# A nanobody against a Rhizobium RelE/ParE family toxin

The nanobody covered the N-terminal strand and neighbouring helices of its target, a type II toxin-antitoxin system RelE/ParE family toxin from Rhizobium. All structures and outcomes here were computed, not measured in an assay.

Target sequence: MIALEFDKRFRKAVIALDDESRRRAQKALKLFMENPRHPSLNFEVVLSSANYFTILVDRSRRILLEAIDVKIYRVFDIGSHDYIYRKYG

Starting binder: QVQLVESGGGLVQAGGSLRLSCAASRRTDSIITMAWFRQAPGKEREFVAKILVVFGFITYGDSVKGRFTISRDKGKNTVYLQMDSLKPEDTAVYYCAASEYFYQSNTEEGFSYWGQGTQVTVSS

Structure prediction before any mutation:
């Protein structure tokens, strides 16, 4: 069973989202906890040495995750593909 | 390190309402989930409601859905449980719980911090 921890950076960013984008982020994280390999998430490595991964929220946005432990992920940030890979890649 | 203090319990007639409060003492930046559980005499602790403070995502137990409302004070680490249309079977000790994690399961194992509980008694 996957558990989530939320970084302050992500908590602040999610407040700035409109309601639909916030709902999409919630849905993606819920699906990730149920089935991280679900095709719609496109779960992929950003930087393996830091245990950084992304999942898709929608066509324009990804959530940055850090694997802290076997079943625990820290939700770090949300943004465009280019933003995430430039900042964390 | 986090202390949770419940208040607002008491005796109420069936059909009535009560509002419970739970205040967290400190280290509030790390708490992301707060919940209510209840335990009637001779029964196991039952999940009532939880709120994921990041999204305001709320989950209710089936037995209270539609009658109970969980909410939080945005600027404070205080959660509330508004209990309406109370029934004698709602009689229990109500516990506030908190976690630094969000789990999908609604079991007590998902919560690291617990209050001492507040008694709610619903009379016929």
């Amino acid at each position: 069973m996957i558990a989530l921890e939320f970084d302050k950076r992500f908590r602040k960013a999610v407040i700035a989202l409109d309601d639909e984008s916030r709902r999409r982020a919630q849905k993606a994280l819920k699906l990730f906890m149920e089935n991280p390999r679900h095709p719609s998430l496109n779960f992929e490595v950003v930087l393996s040495s830091a245990n950084y991964f992304t999942i898709l929220v929608d066509r324009s946005r990804r959530i940055l995750l850090e694997a802290i432990d076997v079943k625990i992920y820290r939700v770090f940030d949300i943004g465009s593909h280019d933003y995430i890979y430039r900042k964390y890649g | 390190q986090v202390q949770l203090v419940e208040s607002g319990g008491g005796l109420v007639q069936a059909g009535g309402s009560l509002r419970l409060s739970c205040a967290a003492s400190r280290r509030t930046d790390s708490i992301i989930t707060m919940a209510w559980f209840r335990q009637a005499p001779g029964k196991e602790r039952e999940f009532v409601a939880k709120i994921l403070v990041v999204f305001g995502f709320i989950t209710y137990g089936d037995s209270v859905k539609g009658r109970f409302t969980i909410s939080r004070d945005k600027g404070k680490n205080t959660v509330y449980l508004q209990m309406d249309s109370l029934k004698p079977e709602d009689t229990a000790v109500y516990y506030c719980a908190a976690s630094e994690y969000f789990y999908q399961s609604n079991t007590e194992e998902g919560f690291s911090y617990w209050g001492q509980g507040t008694q709610v008694t619903v009379s016929s």

Numbering ran sequentially along each chain, not by an antibody scheme. CDR1 lay by target Phe6, Lys8 and Arg11, CDR2 reached from Phe6 onto the helices, and CDR3 followed the strand beside target Met33. Each design was made from, and compared with, the best so far, called the parent.

## Contacts across the three loops

F102I+Q104W altered CDR3, where both old residues touched target Met33 and Phe102 shared a backbone hydrogen bond with target Leu4. The variant was predicted to bind worse. It gave no reliable pose, leaving the cause open.

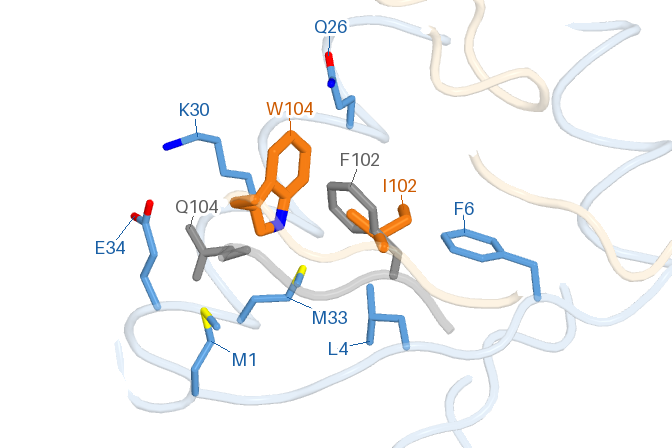
F102I+Q104W near target Leu4 and Met33, with old side chains gray, new ones orange and target residues blue. In every panel, a dashed line is a polar contact in that particular model; the discussion ignores those that don't recur across predictions.

S30Q+Y101M replaced CDR1 Ser30, which grazed target Arg11, and CDR3 Tyr101, which lay against target Glu5 and Ile72. Against the parent, predicted binding was about equivalent. Its placement was uncertain, and the parent was retained.

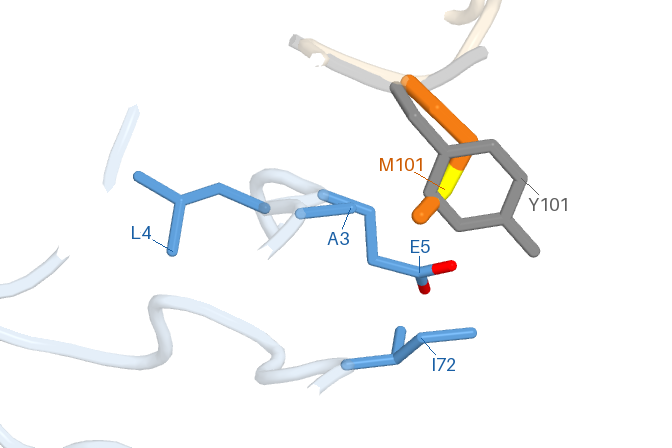
Y101M beside target Ala3, Leu4, Glu5 and Ile72.

F55E+F57I changed CDR2. Phe55 sat among target Phe6, Phe10, Val14, Arg22, Ala25, Gln26 and Leu29, while Phe57 brushed target Gln26 and Lys30. The binder was now expected to bind less readily. No dependable pose emerged, though a charge in this largely nonpolar pocket could have been costly.

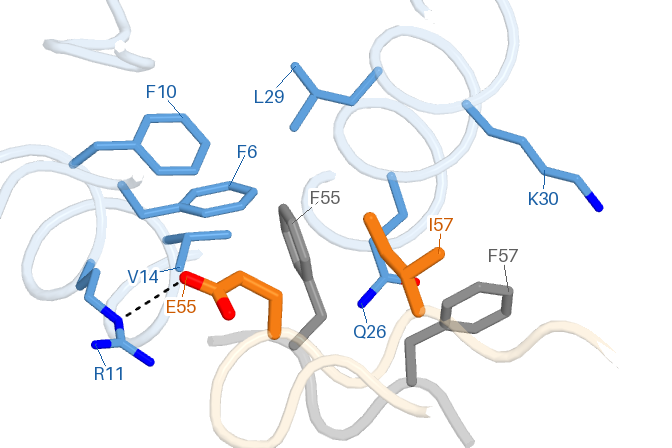
F55E+F57I with target Phe10, Val14, Gln26, Leu29 and Lys30.

I32A shortened a CDR1 side chain resting on target Phe6. This form was modelled to grip far more tightly and became the parent. Ala32 still touched Phe6, while binder Ile31 gained a backbone hydrogen bond to target Arg11 and binder Val54 reached target Val14. The smaller residue probably let both loops settle closer.

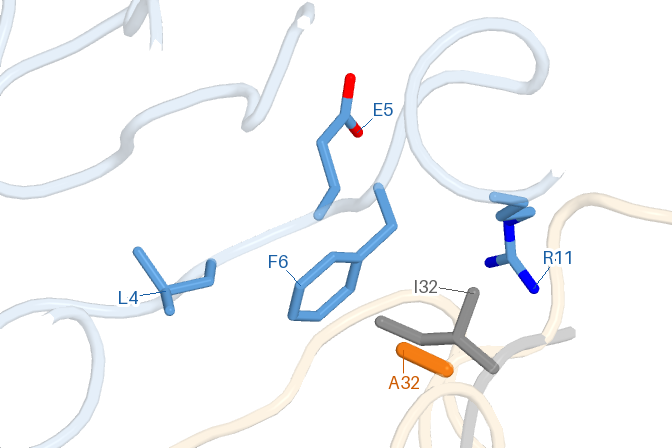
I32A beside target Phe6 and Arg11.

I31R+Q104S replaced Ile31, with its backbone bond to target Arg11, and Gln104, which touched target Met1 and Met33. The variant was predicted to bind far worse. Without a trustworthy pose, repulsion from Arg11 and lost packing against the methionines remained only possibilities.

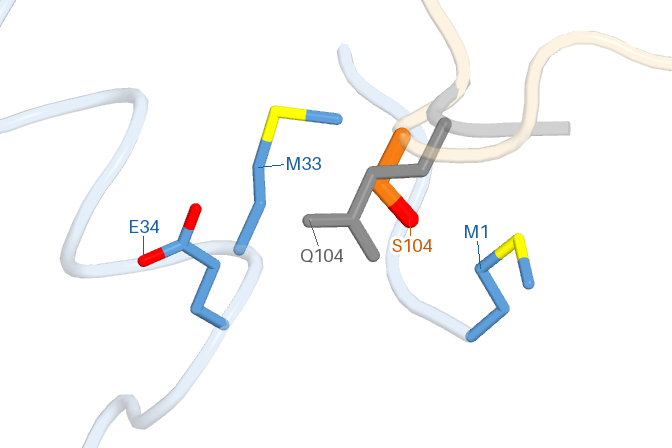
Q104S near target Met1, Met33 and Glu34.

## The helical pocket and its surroundings

L52R+F55Y changed CDR2 Leu52, which lay on target Phe6, and Phe55 in the pocket between the helices. Compared with the parent, computed binding was far worse. The pose was unresolved, but both replacements added polar groups where nonpolar contacts had been, a plausible cost.

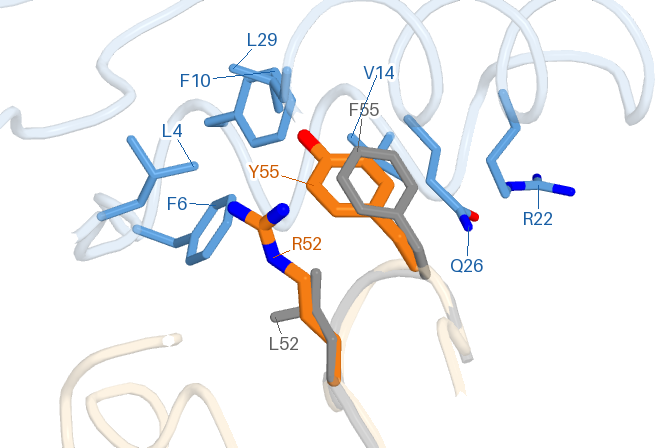
L52R+F55Y laid onto the parent's pose, near target Phe6, Phe10, Val14 and Leu29.

S30W+F55W enlarged both Ser30, at the edge of target Arg11, and the pocket residue Phe55. The binder was expected to engage far less readily. It could not be placed with confidence, and either tryptophan might have crowded its site.

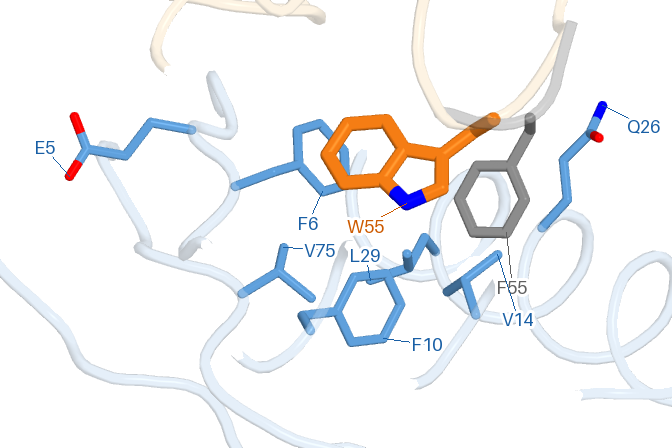
F55W laid onto the parent's pose, among target Phe6, Phe10, Val14 and Leu29.

V54I+Q104L replaced CDR2 Val54, which contacted target Phe6, Phe10, Arg11 and Val14, and CDR3 Gln104, beside target Met1 and Met33. This form was predicted to grip far more tightly and was carried forward. Ile54 kept the same partners, Leu104 lay against target Met33 and Glu34, and binder Tyr101 gained target Ala3. Fuller hydrophobic packing probably helped, though neither replacement was tested alone.

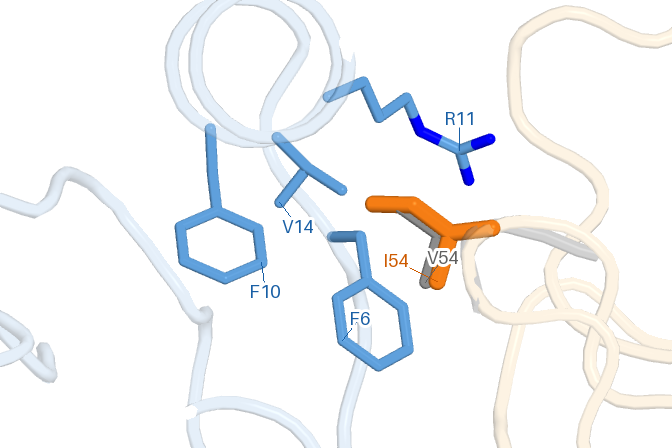
V54I against target Phe6, Phe10, Arg11 and Val14.

F102W enlarged the CDR3 residue that bonded to the backbone of target Leu4 and touched Met33. The variant was predicted to bind far worse. Trp102 lost both contacts and rested on target Phe6, while binder Phe55 lost target Arg22. In this parent, the larger ring apparently pulled the loop out of its strand pairing.

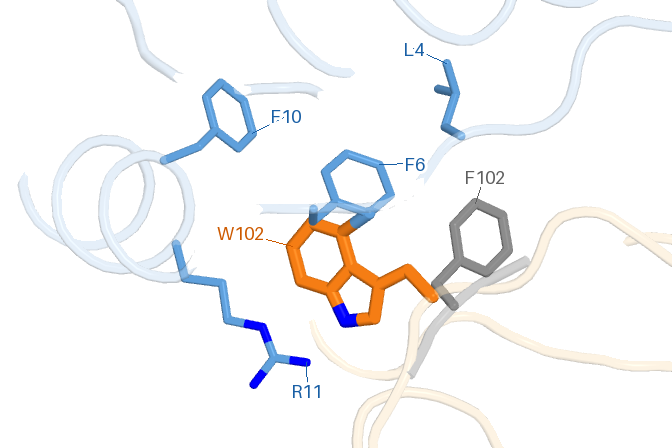
F102W near target Leu4, Phe6, Phe10 and Arg11, with the old binder laid onto the new pose.

F55I removed the ring lying among target Phe10, Val14, Arg22, Ala25, Gln26 and Leu29. Relative to the parent, modelled binding was far worse. Ile55 kept Val14, Arg22 and Gln26 but lost Phe10, Ala25 and Leu29. Hydrophobicity alone seemed insufficient without the ring's reach and shape.

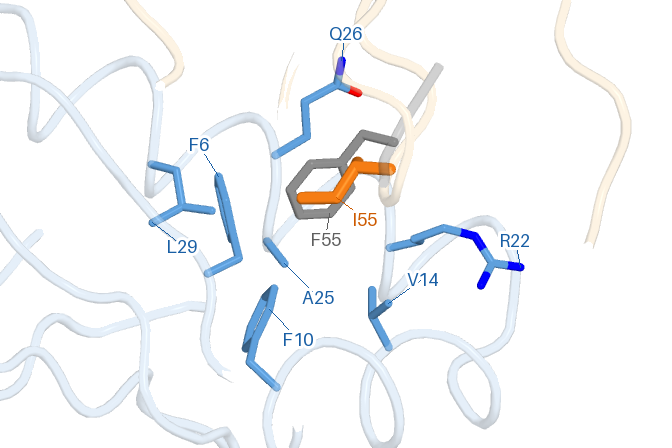
F55I among target Phe10, Val14, Arg22, Ala25, Gln26 and Leu29.

## The N-terminal strand and its flanks

L104V shortened the CDR3 side chain touching target Met33 and Glu34. The binder was now expected to bind far less readily. No reliable pose was available, but valine, shorter and branched nearer the backbone, may have failed to reach that surface.

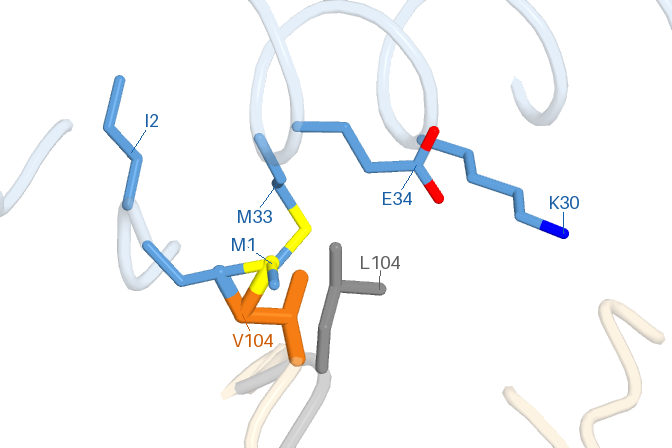
L104V near target Met1, Lys30, Met33 and Glu34.

I31Y+Y103Q replaced CDR1 Ile31, backbone-bonded to target Arg11, and CDR3 Tyr103, which covered target Ala3. This form was modelled to grip far less tightly. Its placement was doubtful, so contacts could not explain the loss.

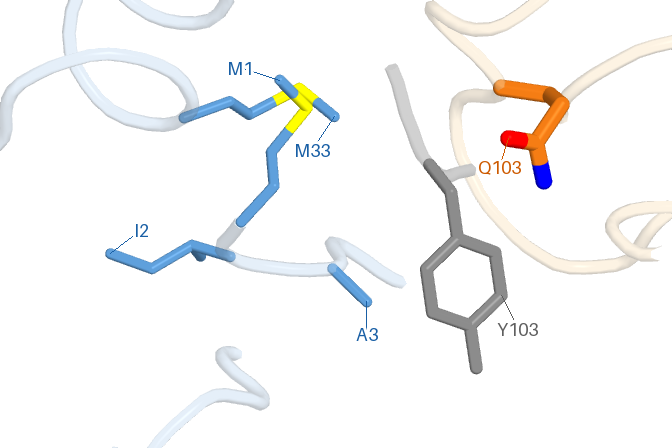
Y103Q beside target Met1, Ile2 and Ala3.

F55W+Y103L changed Phe55 in the helical pocket and Tyr103 over target Ala3. The variant was predicted to bind far worse. Its pose was also uncertain. The earlier Trp55 result suggested a poor pocket fit, although both designs carried a second replacement.

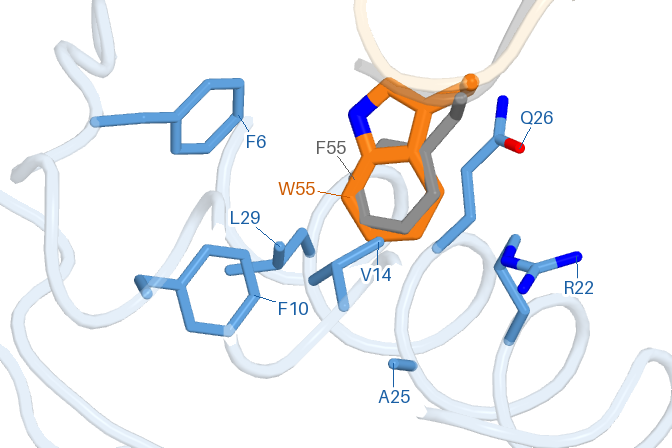
F55W among target Phe10, Val14, Ala25 and Leu29.

S30D+Y103R replaced Ser30, which in this parent made a backbone hydrogen bond to target Arg11, and Tyr103 on target Ala3. Against the parent, predicted binding was better, and both replacements were kept. Asp30 only grazed Arg11, while Arg103 still covered Ala3, so the contacts did not explain the gain. Attraction between Asp30 and the positive Arg11 may have contributed.

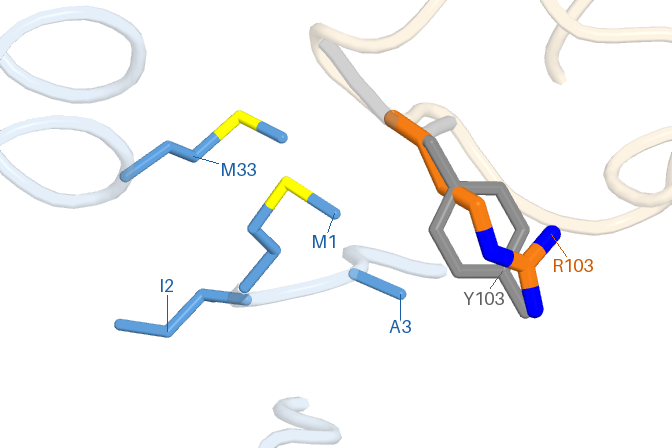
Y103R beside target Met1, Ile2, Ala3 and Met33.

F102W+S105E changed Phe102, still paired with target Leu4 and touching Met33, and CDR3 Ser105, which had no stable target contact. The binder was expected to bind more readily and became the parent. This time Trp102 kept the backbone bond and nestled against target Leu4, Phe6, Leu29, Lys30 and Met33. Glu105 met target Met1, and binder Tyr101 gained target Leu4. Tryptophan's fit thus seemed to depend on context: Glu105, the inherited S30D+Y103R, or both may have helped seat it.

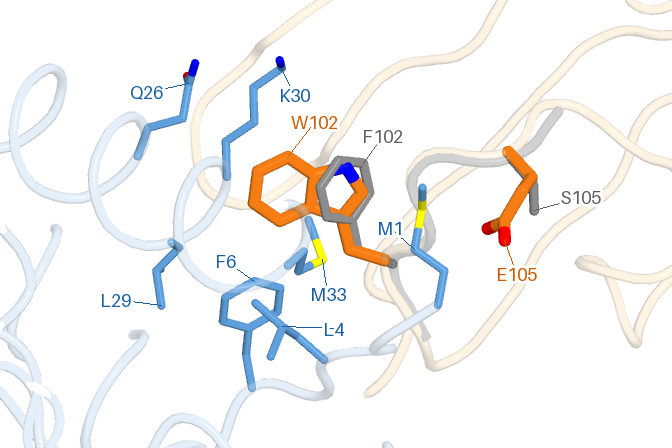
F102W+S105E with target Met1, Leu4, Phe6, Leu29, Lys30 and Met33.

A32M lengthened the CDR1 alanine on target Phe6. This form was predicted to grip less tightly and was not kept. Met32 touched target Phe6 and Arg11, and binder Phe55 gained Phe6, but binder Leu52 lost it. As with the original isoleucine, bulk here probably disturbed neighbouring packing.

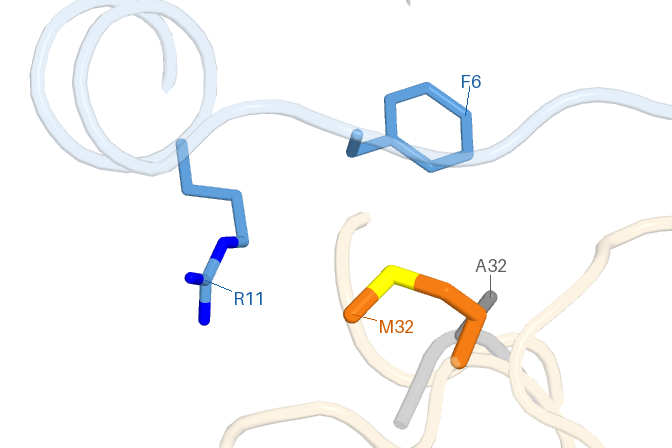
A32M beside target Phe6 and Arg11.

## The whole interface

The best design carried S30D+I32A+V54I+F102W+Y103R+Q104L+S105E. It was predicted to bind far better than the start, with a confidently modelled interface.

Final binder: QVQLVESGGGLVQAGGSLRLSCAASRRTDDIATMAWFRQAPGKEREFVAKILVIFGFITYGDSVKGRFTISRDKGKNTVYLQMDSLKPEDTAVYYCAASEYWRLENTEEGFSYWGQGTQVTVSS

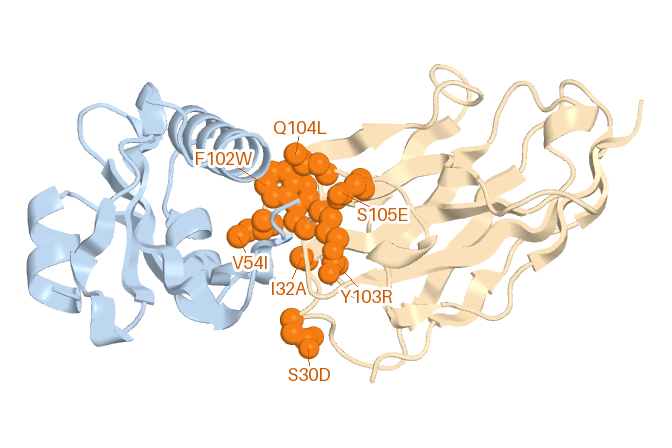
The final complex, with the target pale blue, the binder pale orange and side chains that differ from the start as orange spheres.

The predictions favored a hydrophobic CDR2, with Phe55 between the target's helices, Ile54 beside it and Leu52 on target Phe6. In CDR1 they favored a small Ala32, with the backbones of Asp29 and Ile31 bonding to target Arg11. In CDR3 they favored an aromatic residue at 102 that preserved backbone pairing with target Leu4, and leucine at 104 against target Met33, while Tyr101 lay along the strand. Charged residues were accommodated at binder positions 30, 103 and 105, though their separate contributions were not established.

The predictions argued against bulk at binder position 32, shortening Leu104, and introducing Trp102 without its accompanying replacements. Every design that replaced Phe55 or Ile31 also fared worse, although among those replacements only F55I was tested alone.